# Reading the interface between a minibinder and a DUF4303 protein

Let's begin with a tyrosine. It sits in an aromatic-rich loop of our target, a DUF4303 domain-containing protein from Gammaproteobacteria, and offers a partner both its ring and its backbone. Facing it is an 84-residue minibinder.

Here is the target: MFEQFKNSIINRYQSLGLEELAGYLDSQREFFSEYEIQVIDFEFNPDHEGELIINFLVTGEDSWKEKIKRNSDFYTTDWKFYLFNIDTAPSEMLSEALHFELGPFIDDLSYEEIHSFYDELFLVLSDVVKADLVRSVIKKYKLADNFRIQLIDSRDDKDYFE

And here is the starting binder: VTIEAKKFELDDEIMERAVELLESLSREIAKLSFYELGDFLRERFGKRFPDFEVAPRPKRNGLYLVLRSKEDPASQLNIRITKD

Every structure and every change in binding here is a computer prediction, with nothing measured at the bench. We compare each mutant with the parent, meaning the best design so far.

## The first strand and the second helix

We start with F8H, on the binder's first strand, where the phenylalanine rests against target W79 and K80. The mutation is predicted to be neutral, so the parent stays. Histidine keeps the K80 contact and hydrogen-bonds to the backbone of target D78, but binder R60 loses its salt bridge to target D47. Perhaps these changes cancel.

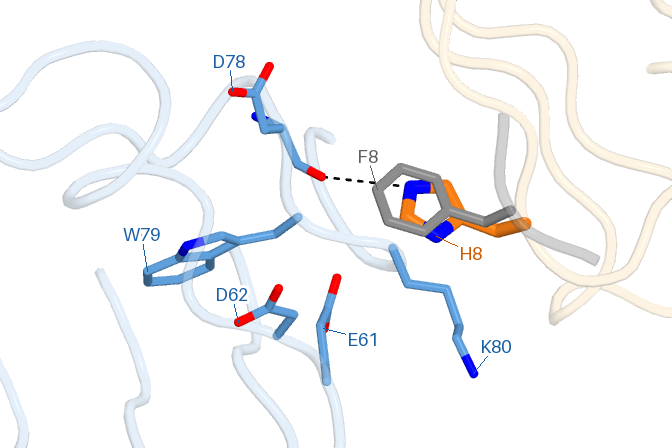
F8H beside target D78, W79 and K80, with the old side chain gray, the new one orange and target residues blue. Only one of the repeated predictions is pictured each time, with dashes for its possible hydrogen bonds; the discussion ignores those that don't recur across predictions.

On the same strand, E4R replaces a glutamate that has no steady contact with the target. This mutant is predicted to bind worse, and we leave it. It has no reliable placement, and the contacts don't explain the loss.

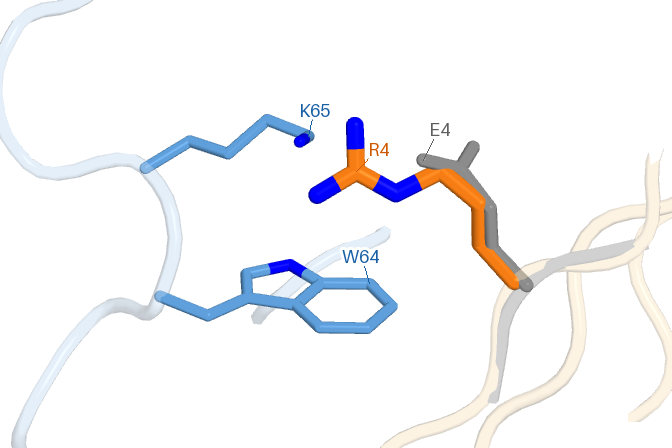
E4R overlaid on the parent's pose, near target W64 and K65.

Over on the second helix, R42D changes an arginine that forms a salt bridge with target D87. The result is a predicted loss. The modelled complex is uncertain, but swapping attraction for repulsion beside an aspartate is a plausible cause.

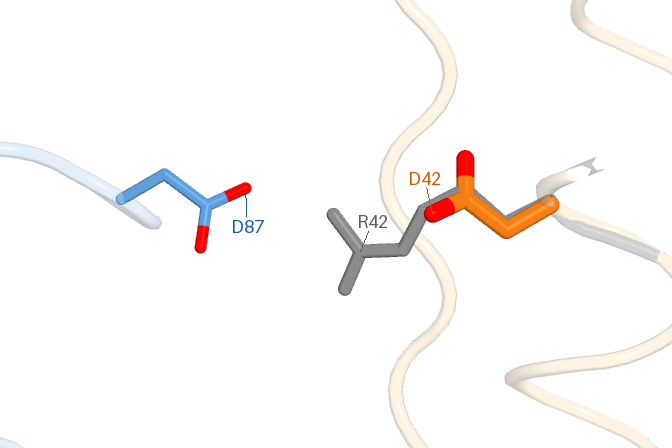
R42D overlaid on the parent's pose, with target D87.

Back at binder E4, which has no stable partner, E4M offers an uncharged, flexible side chain. It is predicted to be deleterious, with no dependable pose. Both replacements remove a negative charge, so that charge may matter indirectly.

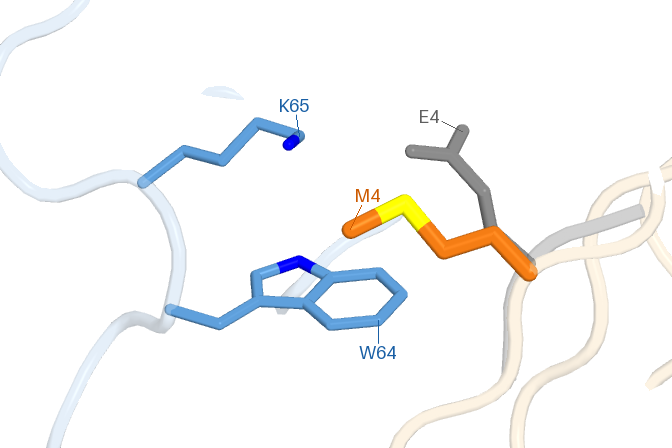
E4M overlaid on the parent's pose, near target W64 and K65.

## The fourth strand and the loop before it

Now take P73L, in a binder loop where the proline touches target F31. This mutant is predicted to bind better and becomes the parent. Leucine reaches target F84 as well as F31, and the longer hydrophobic side chain probably covers this aromatic patch more fully. The gain comes even though binder E53 now lies near the like-charged target D87.

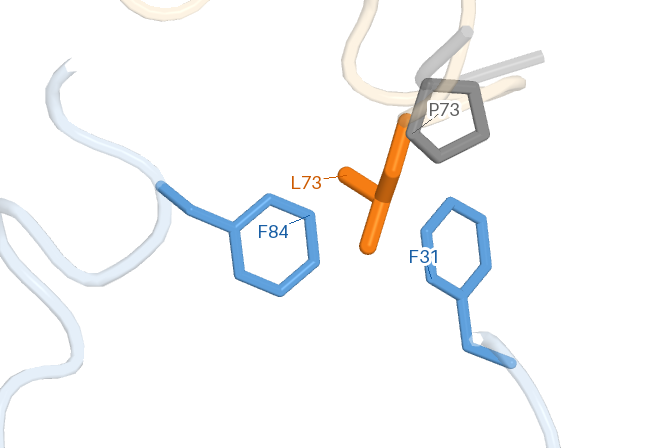
P73L with target F31 and F84.

N78V is on the fourth strand, where the asparagine hydrogen-bonds to the backbone of target T77 and W79. Here we see a large predicted loss, and the binder can't be placed with confidence. Valine's side chain cannot make hydrogen bonds, so it probably leaves that stretch of backbone without a partner.

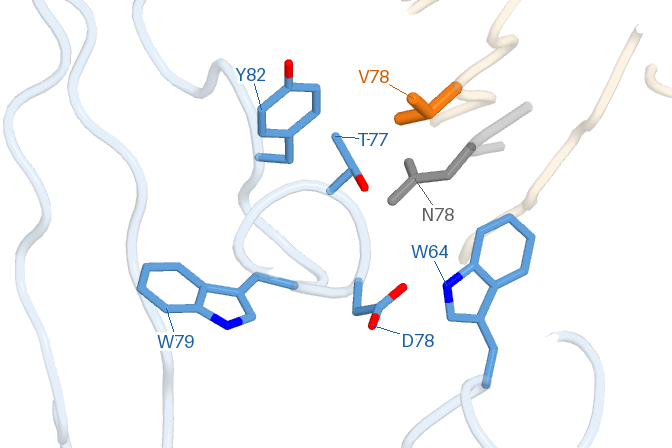
N78V with target T77, D78, W79 and Y82.

What about A74I? This loop alanine only grazes target F31, Y35, K80 and F81. The mutant is predicted to bind far worse. We have no trustworthy pose to inspect, but the space may be too tight for a bulky, branched side chain.

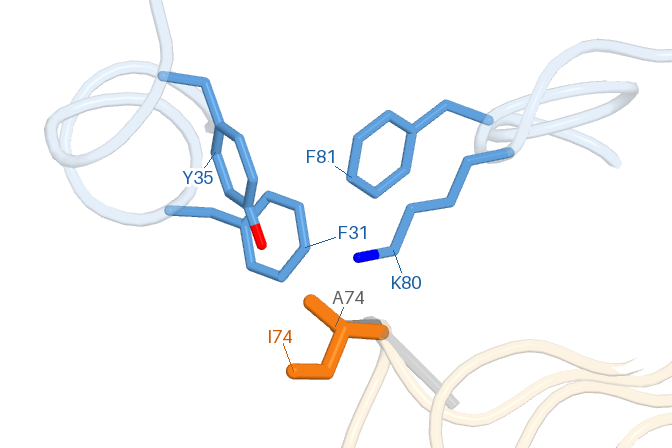
A74I among target F31, Y35, K80 and F81.

## Charged side chains on the helix and first strand

R42Y returns to the binder arginine that pairs with target D87. Tyrosine is predicted to be deleterious, and the docking is uncertain. Since a neutral ring and an acid both fare worse here, the missing positive charge is the simplest inference.

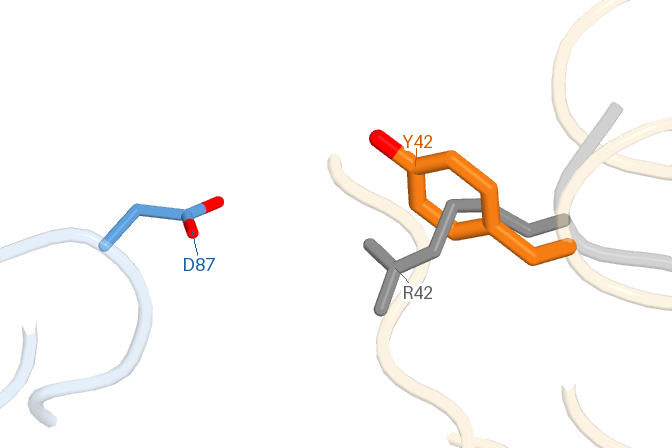
R42Y with target D87.

K6D alters a first-strand lysine that lies against target W64 and hydrogen-bonds to the backbone of target D62. The predicted loss is large, with no convincing pose. Aspartate is probably too short to lie along the tryptophan, and it cannot donate lysine's hydrogen bond.

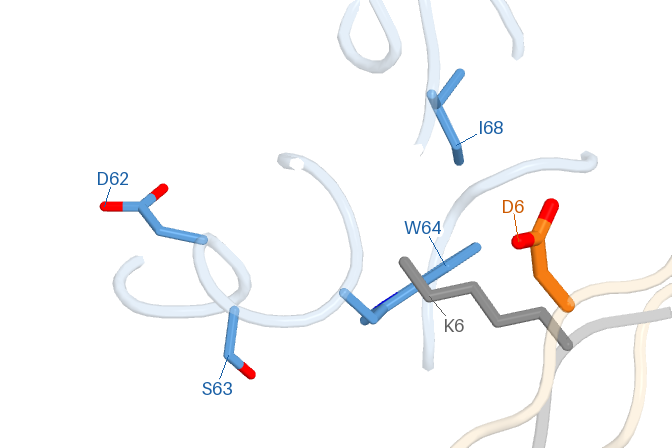
K6D near target D62, S63, W64 and I68.

## Around the target's acidic patch

On the second strand, R57N replaces an arginine that forms a salt bridge with target E51 and leans on target L83. The mutation is predicted to be beneficial, and we carry it forward with P73L. Asparagine keeps the L83 contact and hydrogen-bonds to target E43 and Y82. Meanwhile, binder Y64 settles against target Y82, and binder K6 bonds to the backbone of target D78. A shorter polar residue may let the surfaces fit more closely.

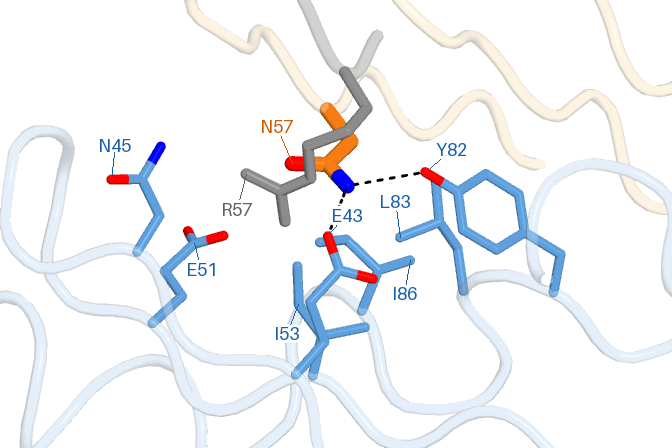
R57N with target E43, E51, Y82 and L83.

Next is Y35R, on the binder's second helix, where the tyrosine rests against target H48. Predicted binding is about the same, so we keep the tyrosine. Arginine finds a salt bridge with target E49, but both this position and binder P58 lose their packing against H48. It looks like an even trade.

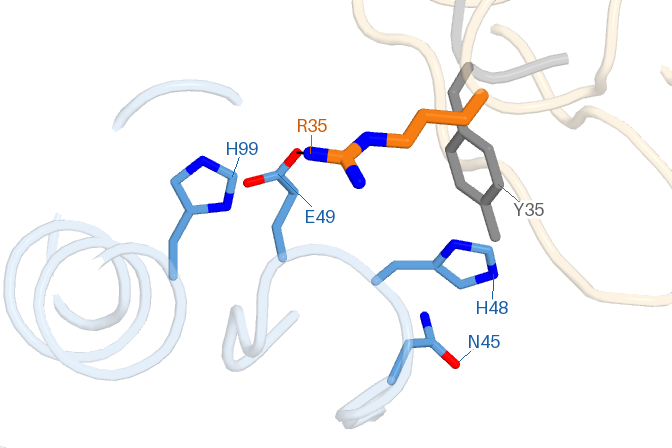
Binder mutation Y35R near target N45, H48, E49 and H99.

N57V changes the new asparagine, with its hydrogen bonds to target E43 and Y82 and its contact with L83. This mutant is predicted to bind much worse. Valine still touches L83, but the hydrogen bonds go, as do the contacts that binder K6 and Y64 gained. So being short is apparently not enough, and the amide's bonding probably matters too.

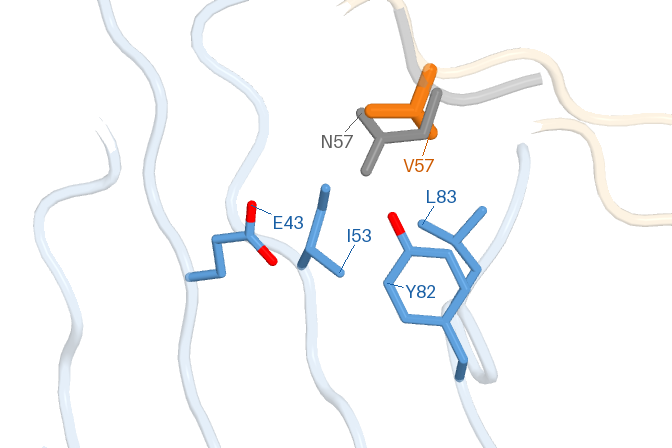
N57V with target E43, I53, Y82 and L83.

## Along the target's aromatic loop

With F8L we revisit the binder phenylalanine lying against target W79 and K80. Leucine is predicted to be strongly deleterious, and no clear binding arrangement emerges. It is still hydrophobic, which suggests that what this spot needs is a flat ring.

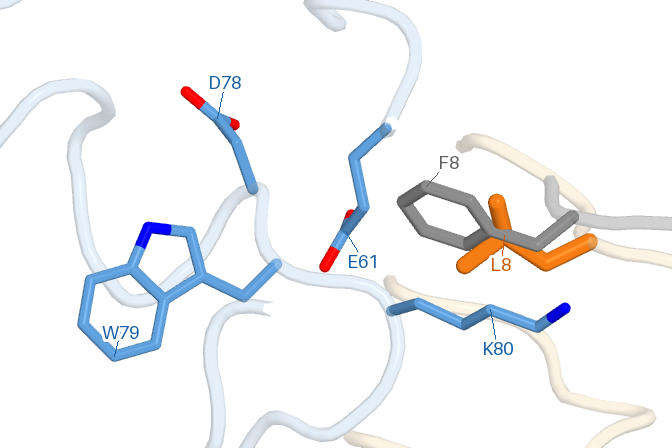
F8L near target E61, D78, W79 and K80.

F8H now comes up in a parent carrying P73L and R57N, with the phenylalanine still against target W79 and K80. This time we get a predicted gain, and histidine joins the parent. It touches both residues and hydrogen-bonds to the backbone of target D78, while binder K6 gives up its own bond there. Remember that in the starting design this mutation is predicted to be neutral and lacks the W79 contact. The intervening mutations may position the ring to pack and bond at once.

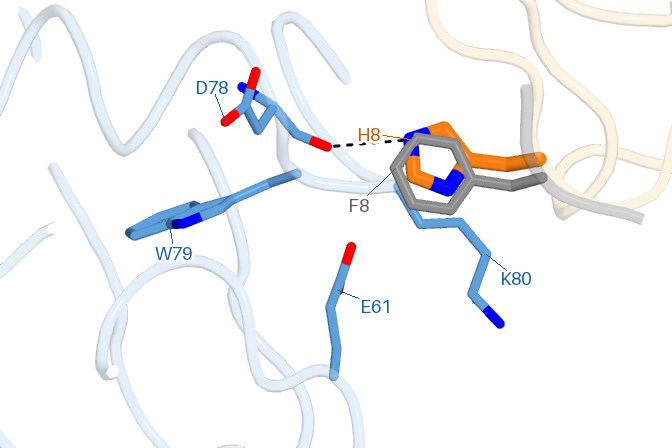
F8H near target E61, D78, W79 and K80.

V66T is on the third strand, where the valine nestles against target L83 and our opening tyrosine, Y82. The mutant is predicted to bind far worse, and its placement is unreliable. Threonine has nearly valine's shape, so the likely cost is putting a hydroxyl into a hydrophobic contact.

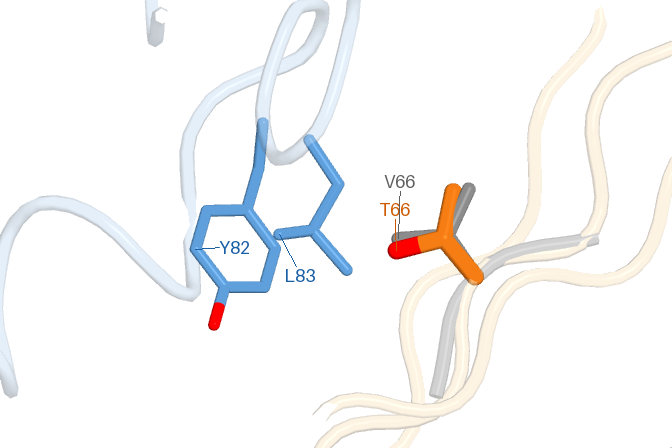
V66T overlaid on the parent's pose, with target Y82 and L83.

## The second strand and the binder's loops

P58I replaces a second-strand proline that only brushes target H48. We see a large predicted loss, without a credible pose. So faint a contact doesn't explain it, though proline may be holding the binder's backbone in a useful shape.

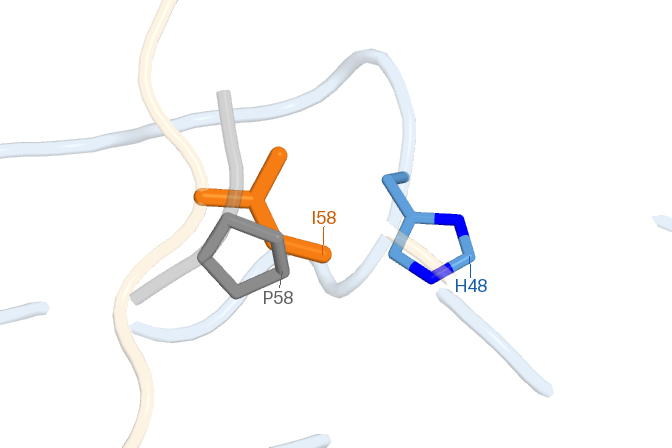
P58I overlaid on the parent's pose, with target H48.

Just beyond it, R60H changes a loop arginine that now makes only glancing contact with target D47. The mutation is predicted to be neutral and isn't kept. Histidine just skims target S154 and R155, so neither side chain seems to contribute much.

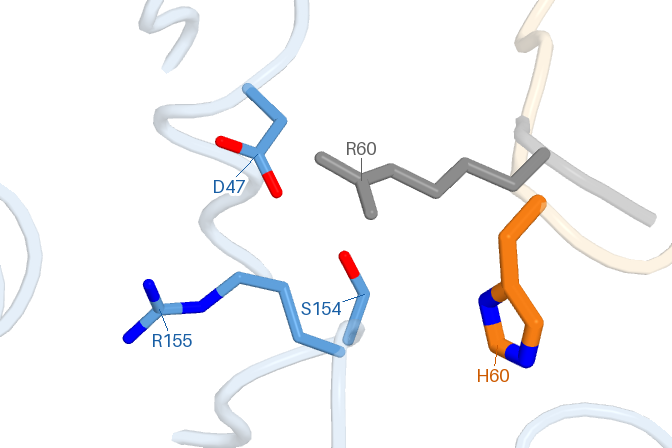
R60H with target D47, S154 and R155.

A74R takes us back to the loop alanine, which in this parent sits against target F81. Arginine is predicted to bind worse. Yet it contacts target F31 and Y35 and forms a salt bridge with target E34, while binder R42 regains its bridge to target D87. The F81 contact is gone, however. Together with A74I, this suggests that a small residue's close fit is worth more here than extra reach.

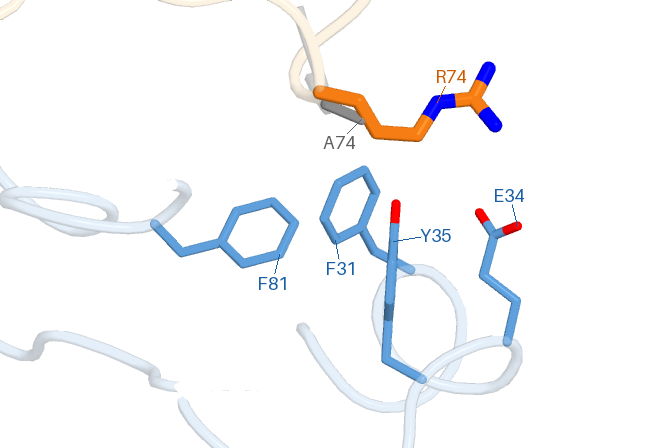
A74R with target F31, E34, Y35 and F81.

## The interface as a whole

The best design carries F8H, R57N and P73L. It is predicted to bind far better than the start, and its interface is modelled with confidence.

Here is its sequence: VTIEAKKHELDDEIMERAVELLESLSREIAKLSFYELGDFLRERFGKRFPDFEVAPNPKRNGLYLVLRSKEDLASQLNIRITKD

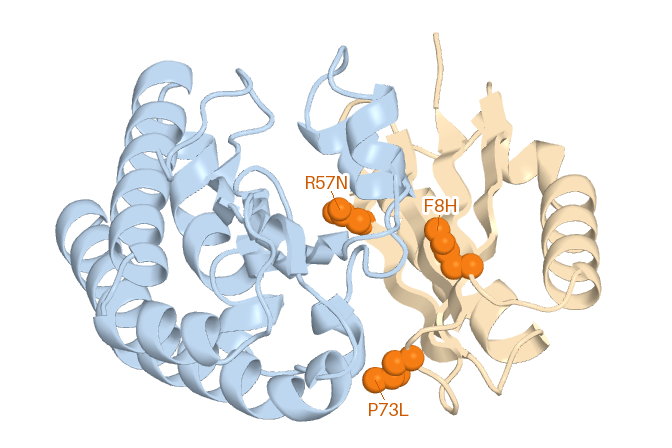
The whole final complex, with the target pale blue, the binder pale orange and the side chains that differ from the start as orange spheres.

So what does this target want? The predictions favor a binder that follows the target from T77 to F84, hydrogen-bonding to its backbone while covering its hydrophobic side chains. Binder N78 and H8 supply backbone bonds, as do R68 and Q76, which these mutants leave untested. Position 8 appears to want a ring, ideally one that also bonds, and position 57 a short polar side chain for target E43, N45 and Y82.

For packing, the predictions favor a nonpolar residue at binder position 66 against target Y82 and L83, leucine at 73 against target F31 and F84, and a small residue at 74. They also favor keeping binder E4, K6, R42 and P58, while positions 35 and 60 tolerate the replacements we've seen.

What they advise against is trading the binder's amides at 57 or 78 for valine, losing the ring at 8, adding a hydroxyl at 66, crowding 74, or putting acids at 6 and 42.